# Substitutions in a minibinder against a putative zinc protease domain protein

The target is a putative ATP-dependent zinc protease domain-containing protein from Alphaproteobacteria.

Target sequence: MKKKKTKTTVGWREWVAFPELGVPSINAKIDTGAKTSAIHAYRPRIVTVHEQEFVEFYVHPLQRRKKPEILCRAPLVDKRAVTSSNGQSQNRYVIRTTMVLGGQSKAIELTLTDRDEMSFRVLIGREALRGGFVVDPGRSYCVSGEKSKKGQS

Starting binder: QNLSPEERFERFMKRTRRDLKPGMSFSERAARFTEFGERGIDEGFSEESLTMFYRRMSIFMERAARQ

The two are predicted to dock like this:
């Protein structure tokens, strides 16, 4: 049941935050053709803390920069073997974390990938968008609610 | 102009916080923060300072989503 609901309109690309990962802003492609969401991550490793499994990994939140390199930790949800087109198998980790998109906060699952998704470090799929968002494919960086003018302090 | 590295960072933090105004939408704040992240690199702040900047600002972004 929805409490106080306003669907947030988002464009085909948006700024998102992952506060629990220490990523307050990262550029994302919004892709309703994808079921699951993904983030480009470096050097993923499984660690155990108090008998619970986490993934530690690094994220580069600035799209064309190698800095800063943010150390992240999030609960491991799943580990899947995937086969690439060249026949090699590699592990794909899935984590759970909070996404903030358009001012709405939502727990989502993210697959850690070893490369950008079509030049974006984050791809947000329809599972993450379900119930809270409306996508306008002709716009970028939509806002919900009233916008502040420059110069307010 | 002959500020210590710590003083330069604190002034940078103050400018960022002032520019992330209460009435801004989440998306506007995120875009402004990204500009400040780029500026921090260009100004030569250390990796440790940039990481702290990111961690402090994550709290603001999370609080902005408390609706």
């Amino acid at each position: 049941m929805k409490k106080k609901k306003t669907k947030t309109t988002v464009g085909w690309r948006e700024w998102v935050a992952f506060p629990e990962l220490g990523v307050p802003s990262i550029n994302a492609k919004i892709d309703t053709g994808a079921k699951t969401s993904a983030i480009h991550a470096y050097r993923p490793r499984i660690v155990t803390v108090h008998e619970q499994e986490f993934v530690e990994f690094y994220v580069h939140p600035l799209q064309r920069r190698k800095k800063p390199e943010i150390l992240c930790r999030a609960p491991l949800v799943d580990k899947r073997a995937v086969t690439s087109s060249n026949g090699q198998s590699q592990n794909r980790y899935v984590i759970r974390t909070t996404m903030v998109l358009g001012g709405q906060s939502k727990a989502i699952e993210l697959t850690l990938t070893d490369r950008d998704e079509m030049s974006f470090r984050v791809l947000i799929g329809r599972e993450a968008l379900r119930g809270g968002f409306v996508v306008d494919p002709g716009r970028s960086y939509c806002v919900s609610g009233e916008k502040s003018k420059k110069g307010q302090s | 102009q002959n500020l210590s590295p710590e003083e330069r960072f604190e002034r940078f933090m103050k400018r960022t916080r002032r520019d992330l105004k209460p009435g801004m939408s989440f998306s506007e704040r995120a875009a402004r923060f990204t500009e400040f992240g780029e500026r921090g690199i260009d100004e030569g702040f250390s990796e440790e300072s940039l990481t702290m900047f990111y961690r402090r600002m994550s709290i603001f972004m999370e609080r902005a989503a408390r609706q």

Every structure and outcome here was computed, and none has been tested experimentally.

## F26->L/L50->F

The candidate F26->L/L50->F ranked worse than the starting binder, which remained the baseline. The binder's F26, in helix 2, had rested against target V16, A17, V100 and G102, while L50, in helix 3, only grazed target P68. The candidate could not be placed reliably, so neither the lost ring nor the added one could be singled out.

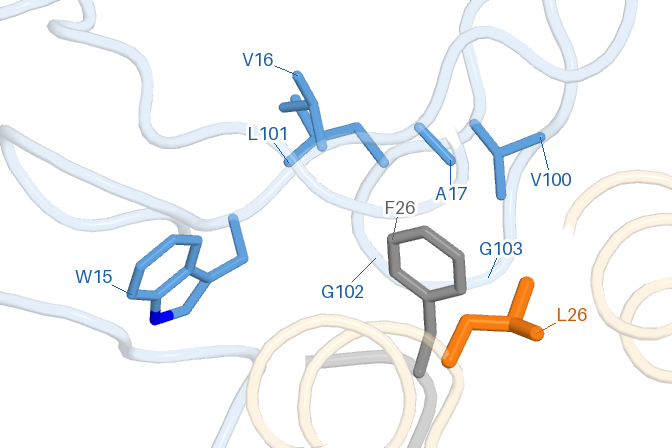
F26->L near target V16, A17 and V100, with the old side chain gray, the new one orange and target residues blue. Dashes in these pictures mark polar contacts in a single prediction; the discussion ignores those that don't recur across predictions.

## A31->R/T51->R

A31->R/T51->R came out ahead in the prediction and became the baseline. Both original residues had hardly reached the target. In a shifted pose, R31 in helix 2 lay against target W15, and R51 in helix 3 formed a salt bridge with target E69 and a hydrogen bond to its backbone. Arginine's reach and positive charge plausibly helped, though neither substitution was tested alone.

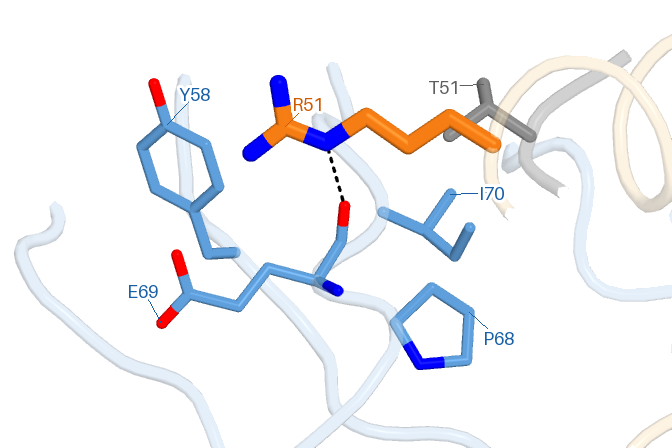
T51->R beside target P68, E69 and I70.

## F33->V/T34->N

F33->V/T34->N ranked better and was carried forward. In helix 2, the smaller V33 still met target P24 and S25. N34 kept threonine's contact with target W15 but lost the contact with L62 and the hydrogen bond to S25, while binder M57 reached target P24. These changes did not readily explain the gain.

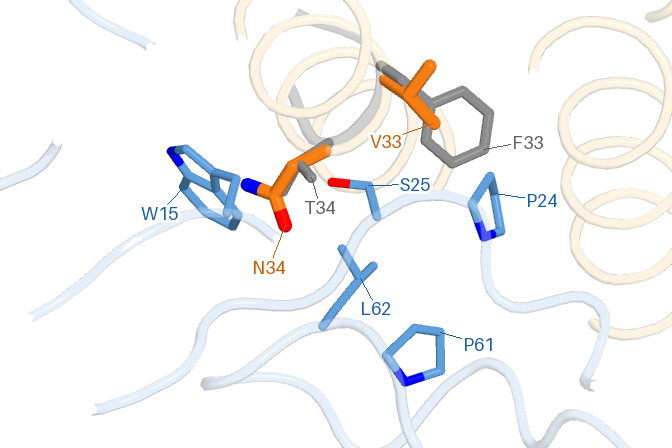
T34->N and F33->V near target W15, P24 and S25.

## R51->Y/M57->V

R51->Y/M57->V fell far behind the baseline. R51 had only brushed target P68, E69 and I70 in the baseline model, whereas Y51 settled against I70. In helix 3, V57 touched target P24 as methionine had. Losing the positive charge near target E69 may have mattered, but the contacts left the size of the drop unexplained.

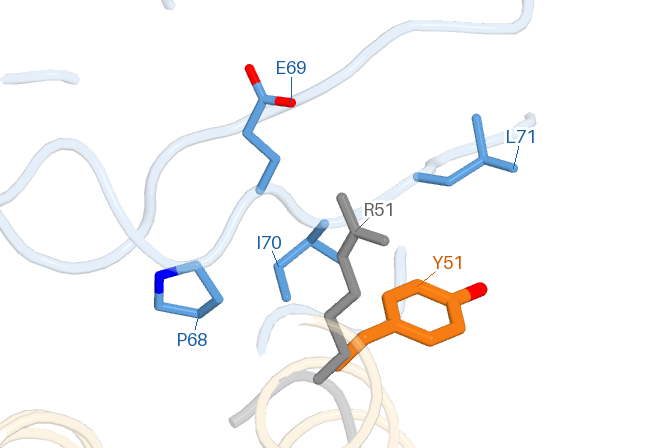
R51->Y beside target E69 and I70.

## A30->Y/R51->M

With A30->Y/R51->M, the binder ranked worse. In helix 2, A30 had made a backbone hydrogen bond to target S25. Y30 spread over target W15, V16, S25 and S144 and bonded to the backbone of V100, while M51 made no lasting contact. The pose shifted, and binder S27 left target V143 and S144. Extra contact was evidently no guarantee of a better candidate.

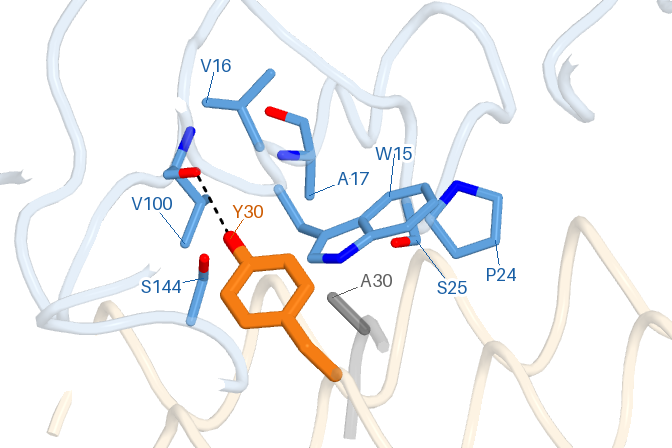
A30->Y among target W15, V16, S25 and V100.

## A30->H

A30->H alone came out ahead and became the baseline. Reaching well beyond alanine, H30 lay against target W15, V16, S25 and S144, with hydrogen bonds to S25 and the W15 backbone. Binder N34 also bonded to target S25, although R31 left target W15. Histidine's compact, polar ring probably suited a site that combines an aromatic surface with hydrogen-bonding partners.

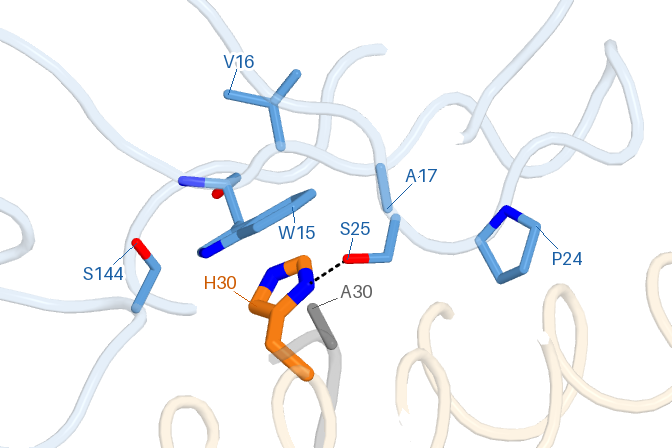
A30->H among target W15, V16, S25 and S144.

## H30->R/E47->V

H30->R/E47->V ranked far worse. It removed the histidine from target W15 and S25, along with the helix 3 glutamate that had hydrogen-bonded to the backbone of target E69. Valine's side chain cannot make that bond, and arginine may have been too long, but no dependable pose emerged to test either idea.

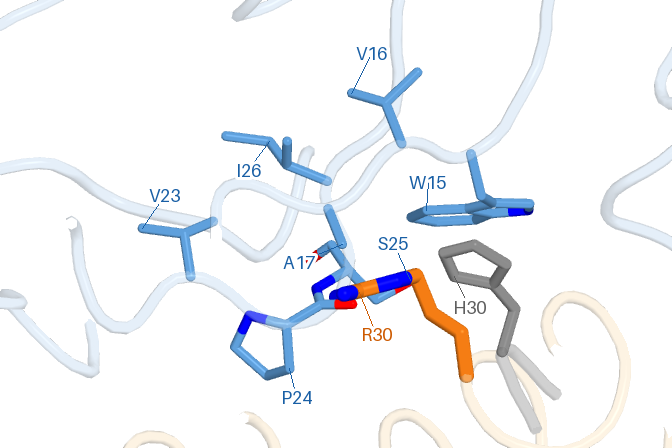
H30->R near target W15 and S25, with the candidate overlaid on the earlier pose.

## E38->R/R51->A

The prediction put E38->R/R51->A behind the baseline. The salt bridge from E38 in helix 2 to target R65 vanished, and R38 merely skimmed target L62. A51 lost arginine's bond to the target E69 backbone. Binder I41 and D42 also lost their hold on target R65, suggesting repulsion between R38 and this basic loop.

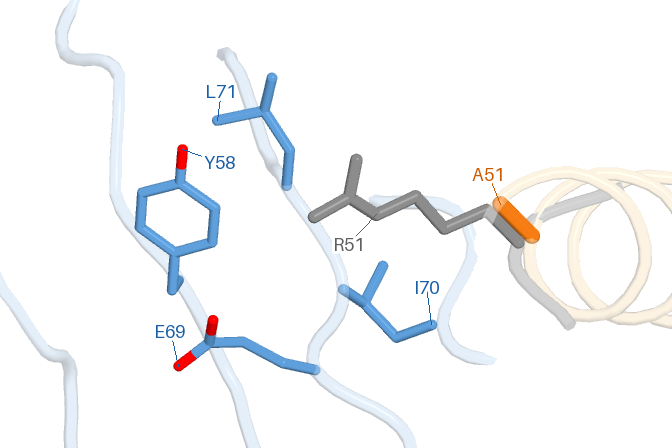
R51->A near target E69 and I70.

## F26->P

F26->P, on its own, ranked far worse. Phenylalanine had covered target V100, L101, G102 and G103, whereas proline made no persistent contact. Binder S58 and M61 also slipped off target P19 and A17, respectively. The large ring probably anchored this end of the interface, though proline may also have altered the start of helix 2.

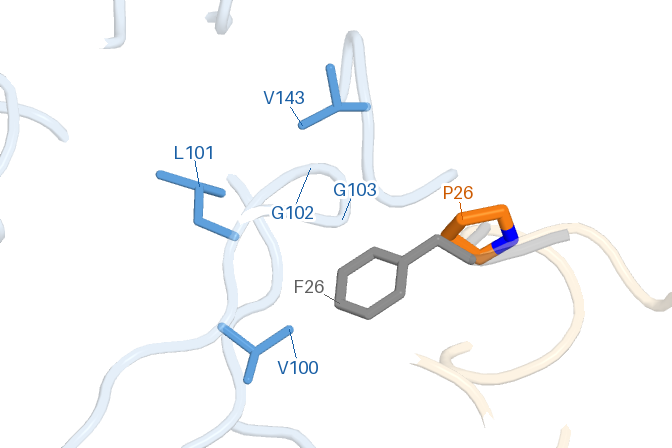
F26->P beside target V100, L101, G102 and G103.

## S58->D/A65->F

S58->D/A65->F came out far behind. In helix 3, S58 had nestled against target P19 and G22 and bonded to the V23 backbone, while A65 touched target V100. The candidate's placement was too uncertain to interpret. A charge beside backbone carbonyls, or a bulky ring in alanine's space, could each have been costly.

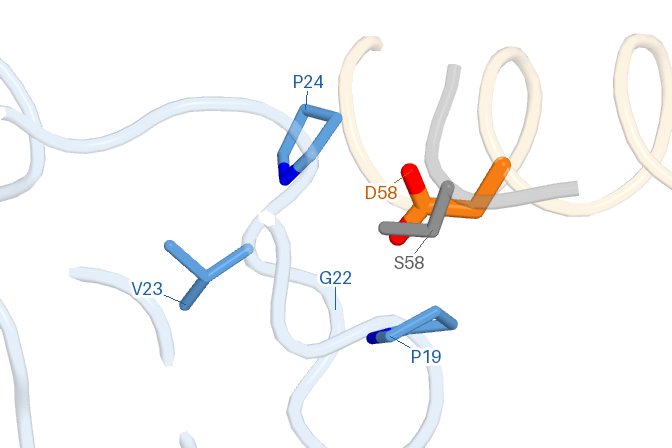
S58->D near target P19, G22 and V23, with the candidate overlaid on the earlier pose.

## E38->K/Y54->W

For E38->K/Y54->W, the ranking was far worse, and no reliable pose was found. Lysine reversed the charge that had paired with target R65. Y54, in helix 3, had sat among target P24, P61, P68 and I70, where the broader tryptophan may not have fitted.

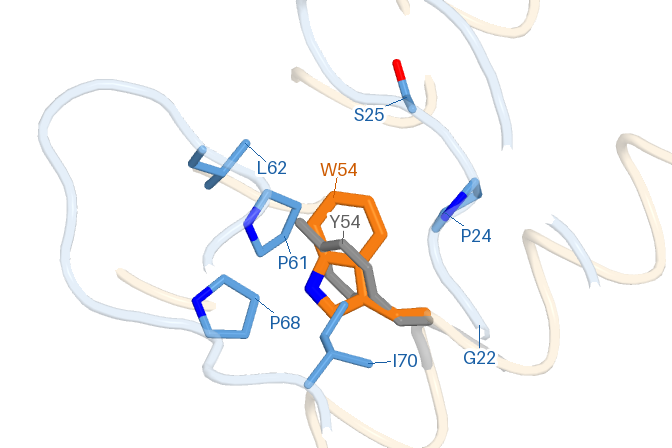
Y54->W among target P24, P61, P68 and I70.

## V33->F/S58->T

V33->F/S58->T ranked better and became the baseline. The restored F33 touched target S25 as well as P24. T58 stayed against target P19 and G22, moving serine's hydrogen bond from the V23 backbone to that of G22. Binder F26 gained target W15 and V143, although H30 lost its bond to the target W15 backbone. Threonine adds a methyl group while keeping the hydroxyl, plausibly a snugger fit, but its effect was not isolated.

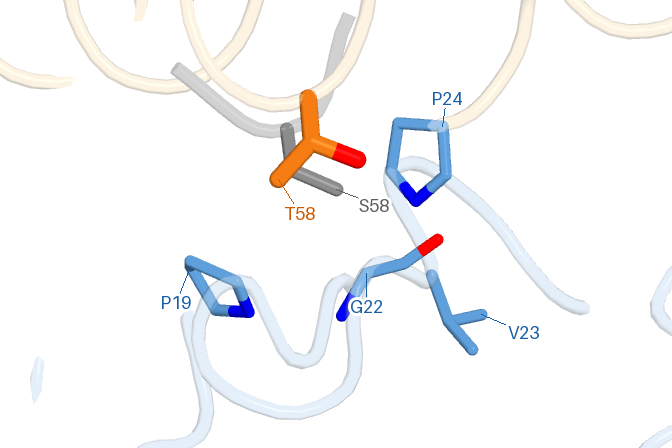
S58->T beside target P19, G22 and V23.

## S27->K/H30->Q

S27->K/H30->Q landed far behind in the prediction. In helix 2, S27 had bonded to the backbone of target Y141 and V143, whereas K27 bonded to Y141 and C142. Q30 traded histidine's bond to target S25 for bonds to the W15 and G145 backbones. Binder F26 lost target W15, L101 and V143, suggesting that the new hydrogen bonds did not make up for poorer hydrophobic packing.

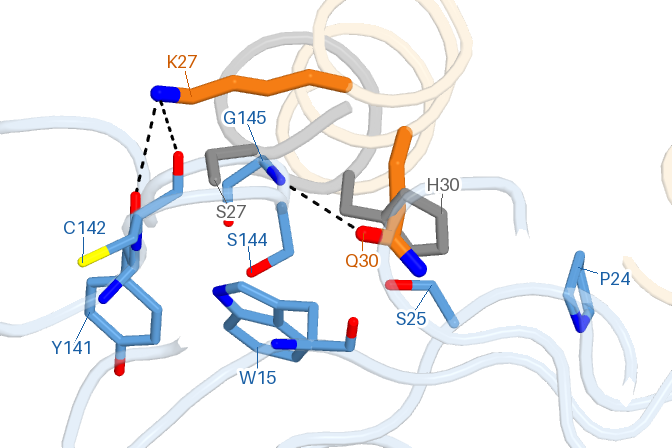
H30->Q and S27->K near target W15, S25, Y141 and C142.

## N34->S/L50->M

N34->S/L50->M ranked worse. Like asparagine, S34 touched target W15 and bonded to S25, but M50 kept only P68 of leucine's contacts with target K67 and P68. Binder F26 left target W15, and R51 lost its salt bridge to target E69. These indirect losses may have contributed.

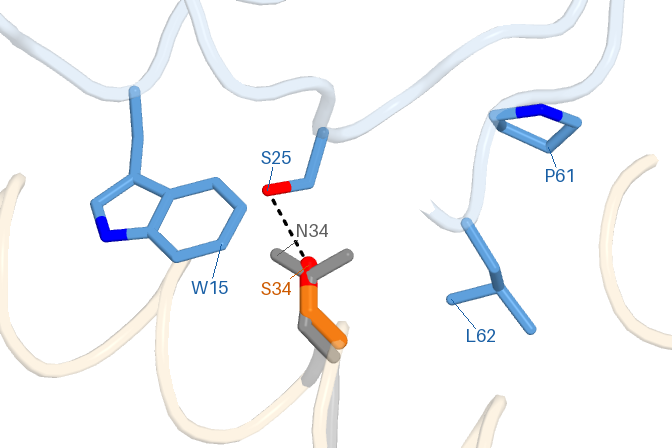
N34->S near target W15 and S25.

## F33->L/E47->Q

The conservative pair F33->L/E47->Q came out behind. L33 still met target P24 and S25, and Q47 preserved the contact with target P68 and the bond to the E69 backbone. Any explanation probably lay in subtler changes, such as binder F26 leaving target W15 and N34 losing its bond to target S25.

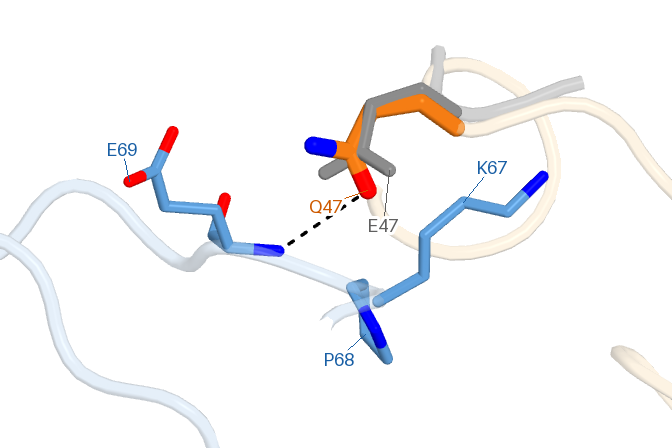
E47->Q beside target K67, P68 and E69.

## D42->F/R51->E

D42->F/R51->E ranked far worse. It removed the salt bridges from D42 in helix 2 to target R65 and from R51 to target E69. The binder adopted a different pose, with F42 against target P24 and E51 paired with target R65. The charge pattern had probably helped set the original orientation.

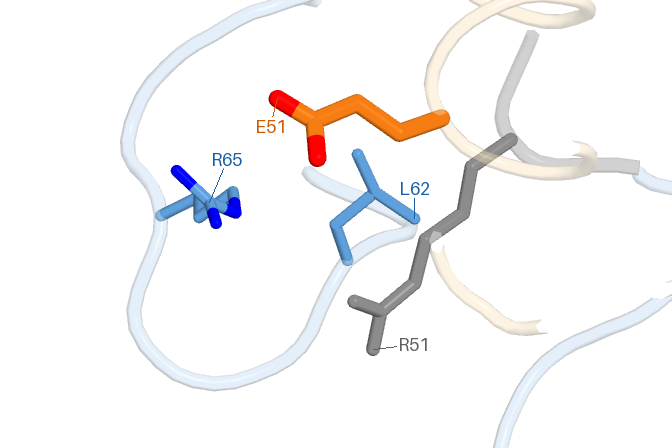
R51->E near target L62 and R65, with the old binder overlaid on the new pose.

## Y54->I/T58->I

Y54->I/T58->I finished far behind the baseline. I54 retained target P24 and P68 but lost tyrosine's contacts with P61 and I70. Lacking a hydroxyl, I58 gave up the bond to target G22, and it moved from target P19 to P24. Being hydrophobic was apparently not enough without the ring's reach or the hydroxyl's bond.

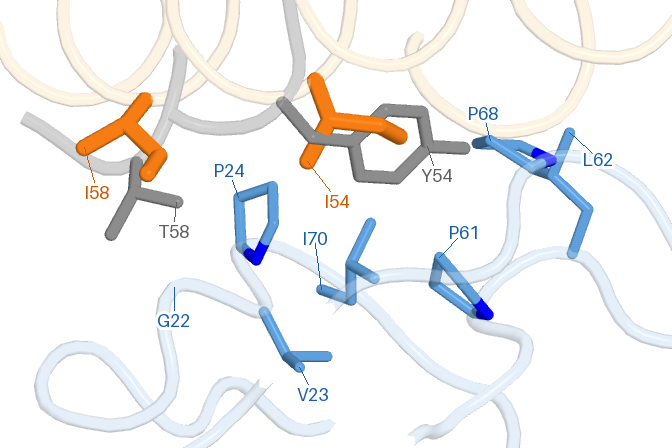
Y54->I and T58->I near target G22, P24, P61 and I70.

## H30->Y/Y54->W

H30->Y/Y54->W ranked far worse and yielded no trustworthy pose. It enlarged both the ring against target W15 and S25 and the ring among the target's prolines. Each substitution had appeared in an earlier losing pair, consistent with crowding, but neither was tried alone.

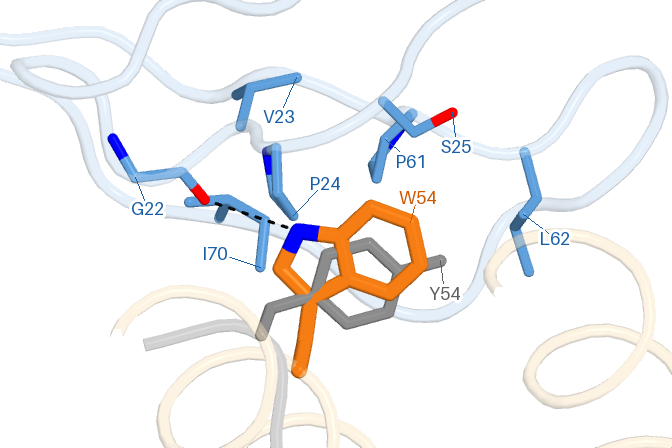
Y54->W near target P24, P61 and I70.

## S25->E

S25->E ranked about the same, leaving the baseline unchanged. The binder's own S25, in a loop, had just grazed target S144, and glutamate only grazed target K149. The added charge formed no salt bridge, and this peripheral position seemed to matter little.

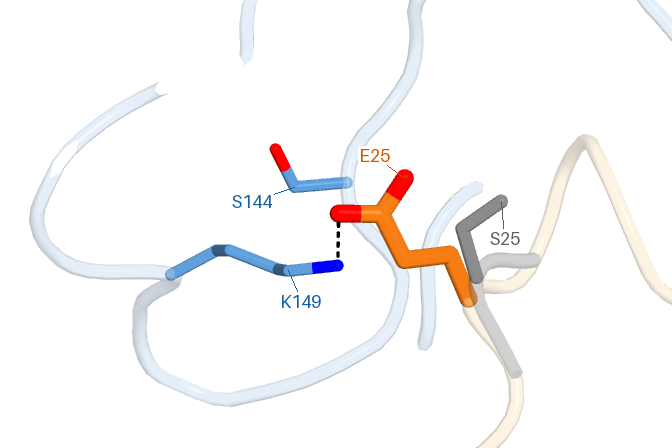
The binder's S25->E near target S144 and K149.

## The final design

The best design was the baseline established by V33->F/S58->T. It carried A30->H/A31->R/T34->N/T51->R/S58->T relative to the start, ranked far better, and had a confidently predicted interface.

Final binder: QNLSPEERFERFMKRTRRDLKPGMSFSERHRRFNEFGERGIDEGFSEESLRMFYRRMTIFMERAARQ

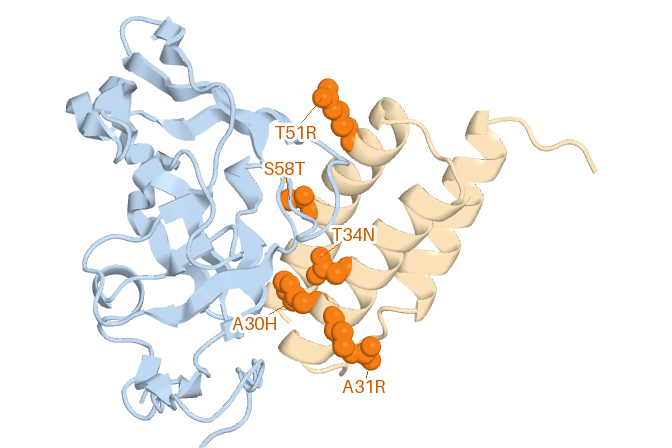
The final complex, with the target pale blue, the binder pale orange and side chains differing from the start as orange spheres.

## What this target wants from a binder

In helix 2, the predictions favored a large hydrophobic ring at F26, against target W15, V100 to G102 and V143, and a compact polar ring at H30, against target W15 and S25. These positions had the clearest evidence, from single substitutions. The favored design also used small polar S27 along the target Y141 and V143 backbone, hydrophobic F33 on target P24, and polar N34 at target S25. Acidic E38 and D42 paired with target R65.

In helix 3, the predictions favored E47 bonding to the target E69 backbone, basic R51 pairing with that glutamate, aromatic Y54 among target P24, P61, P68 and I70, and a small hydroxyl-bearing residue at 58 beside target G22.

They disfavored proline at binder position 26 and, on evidence from paired substitutions, positive charge at 38, loss of arginine at 51, tyrosine, arginine or glutamine at 30, tryptophan or isoleucine at 54, and aspartate or isoleucine at 58.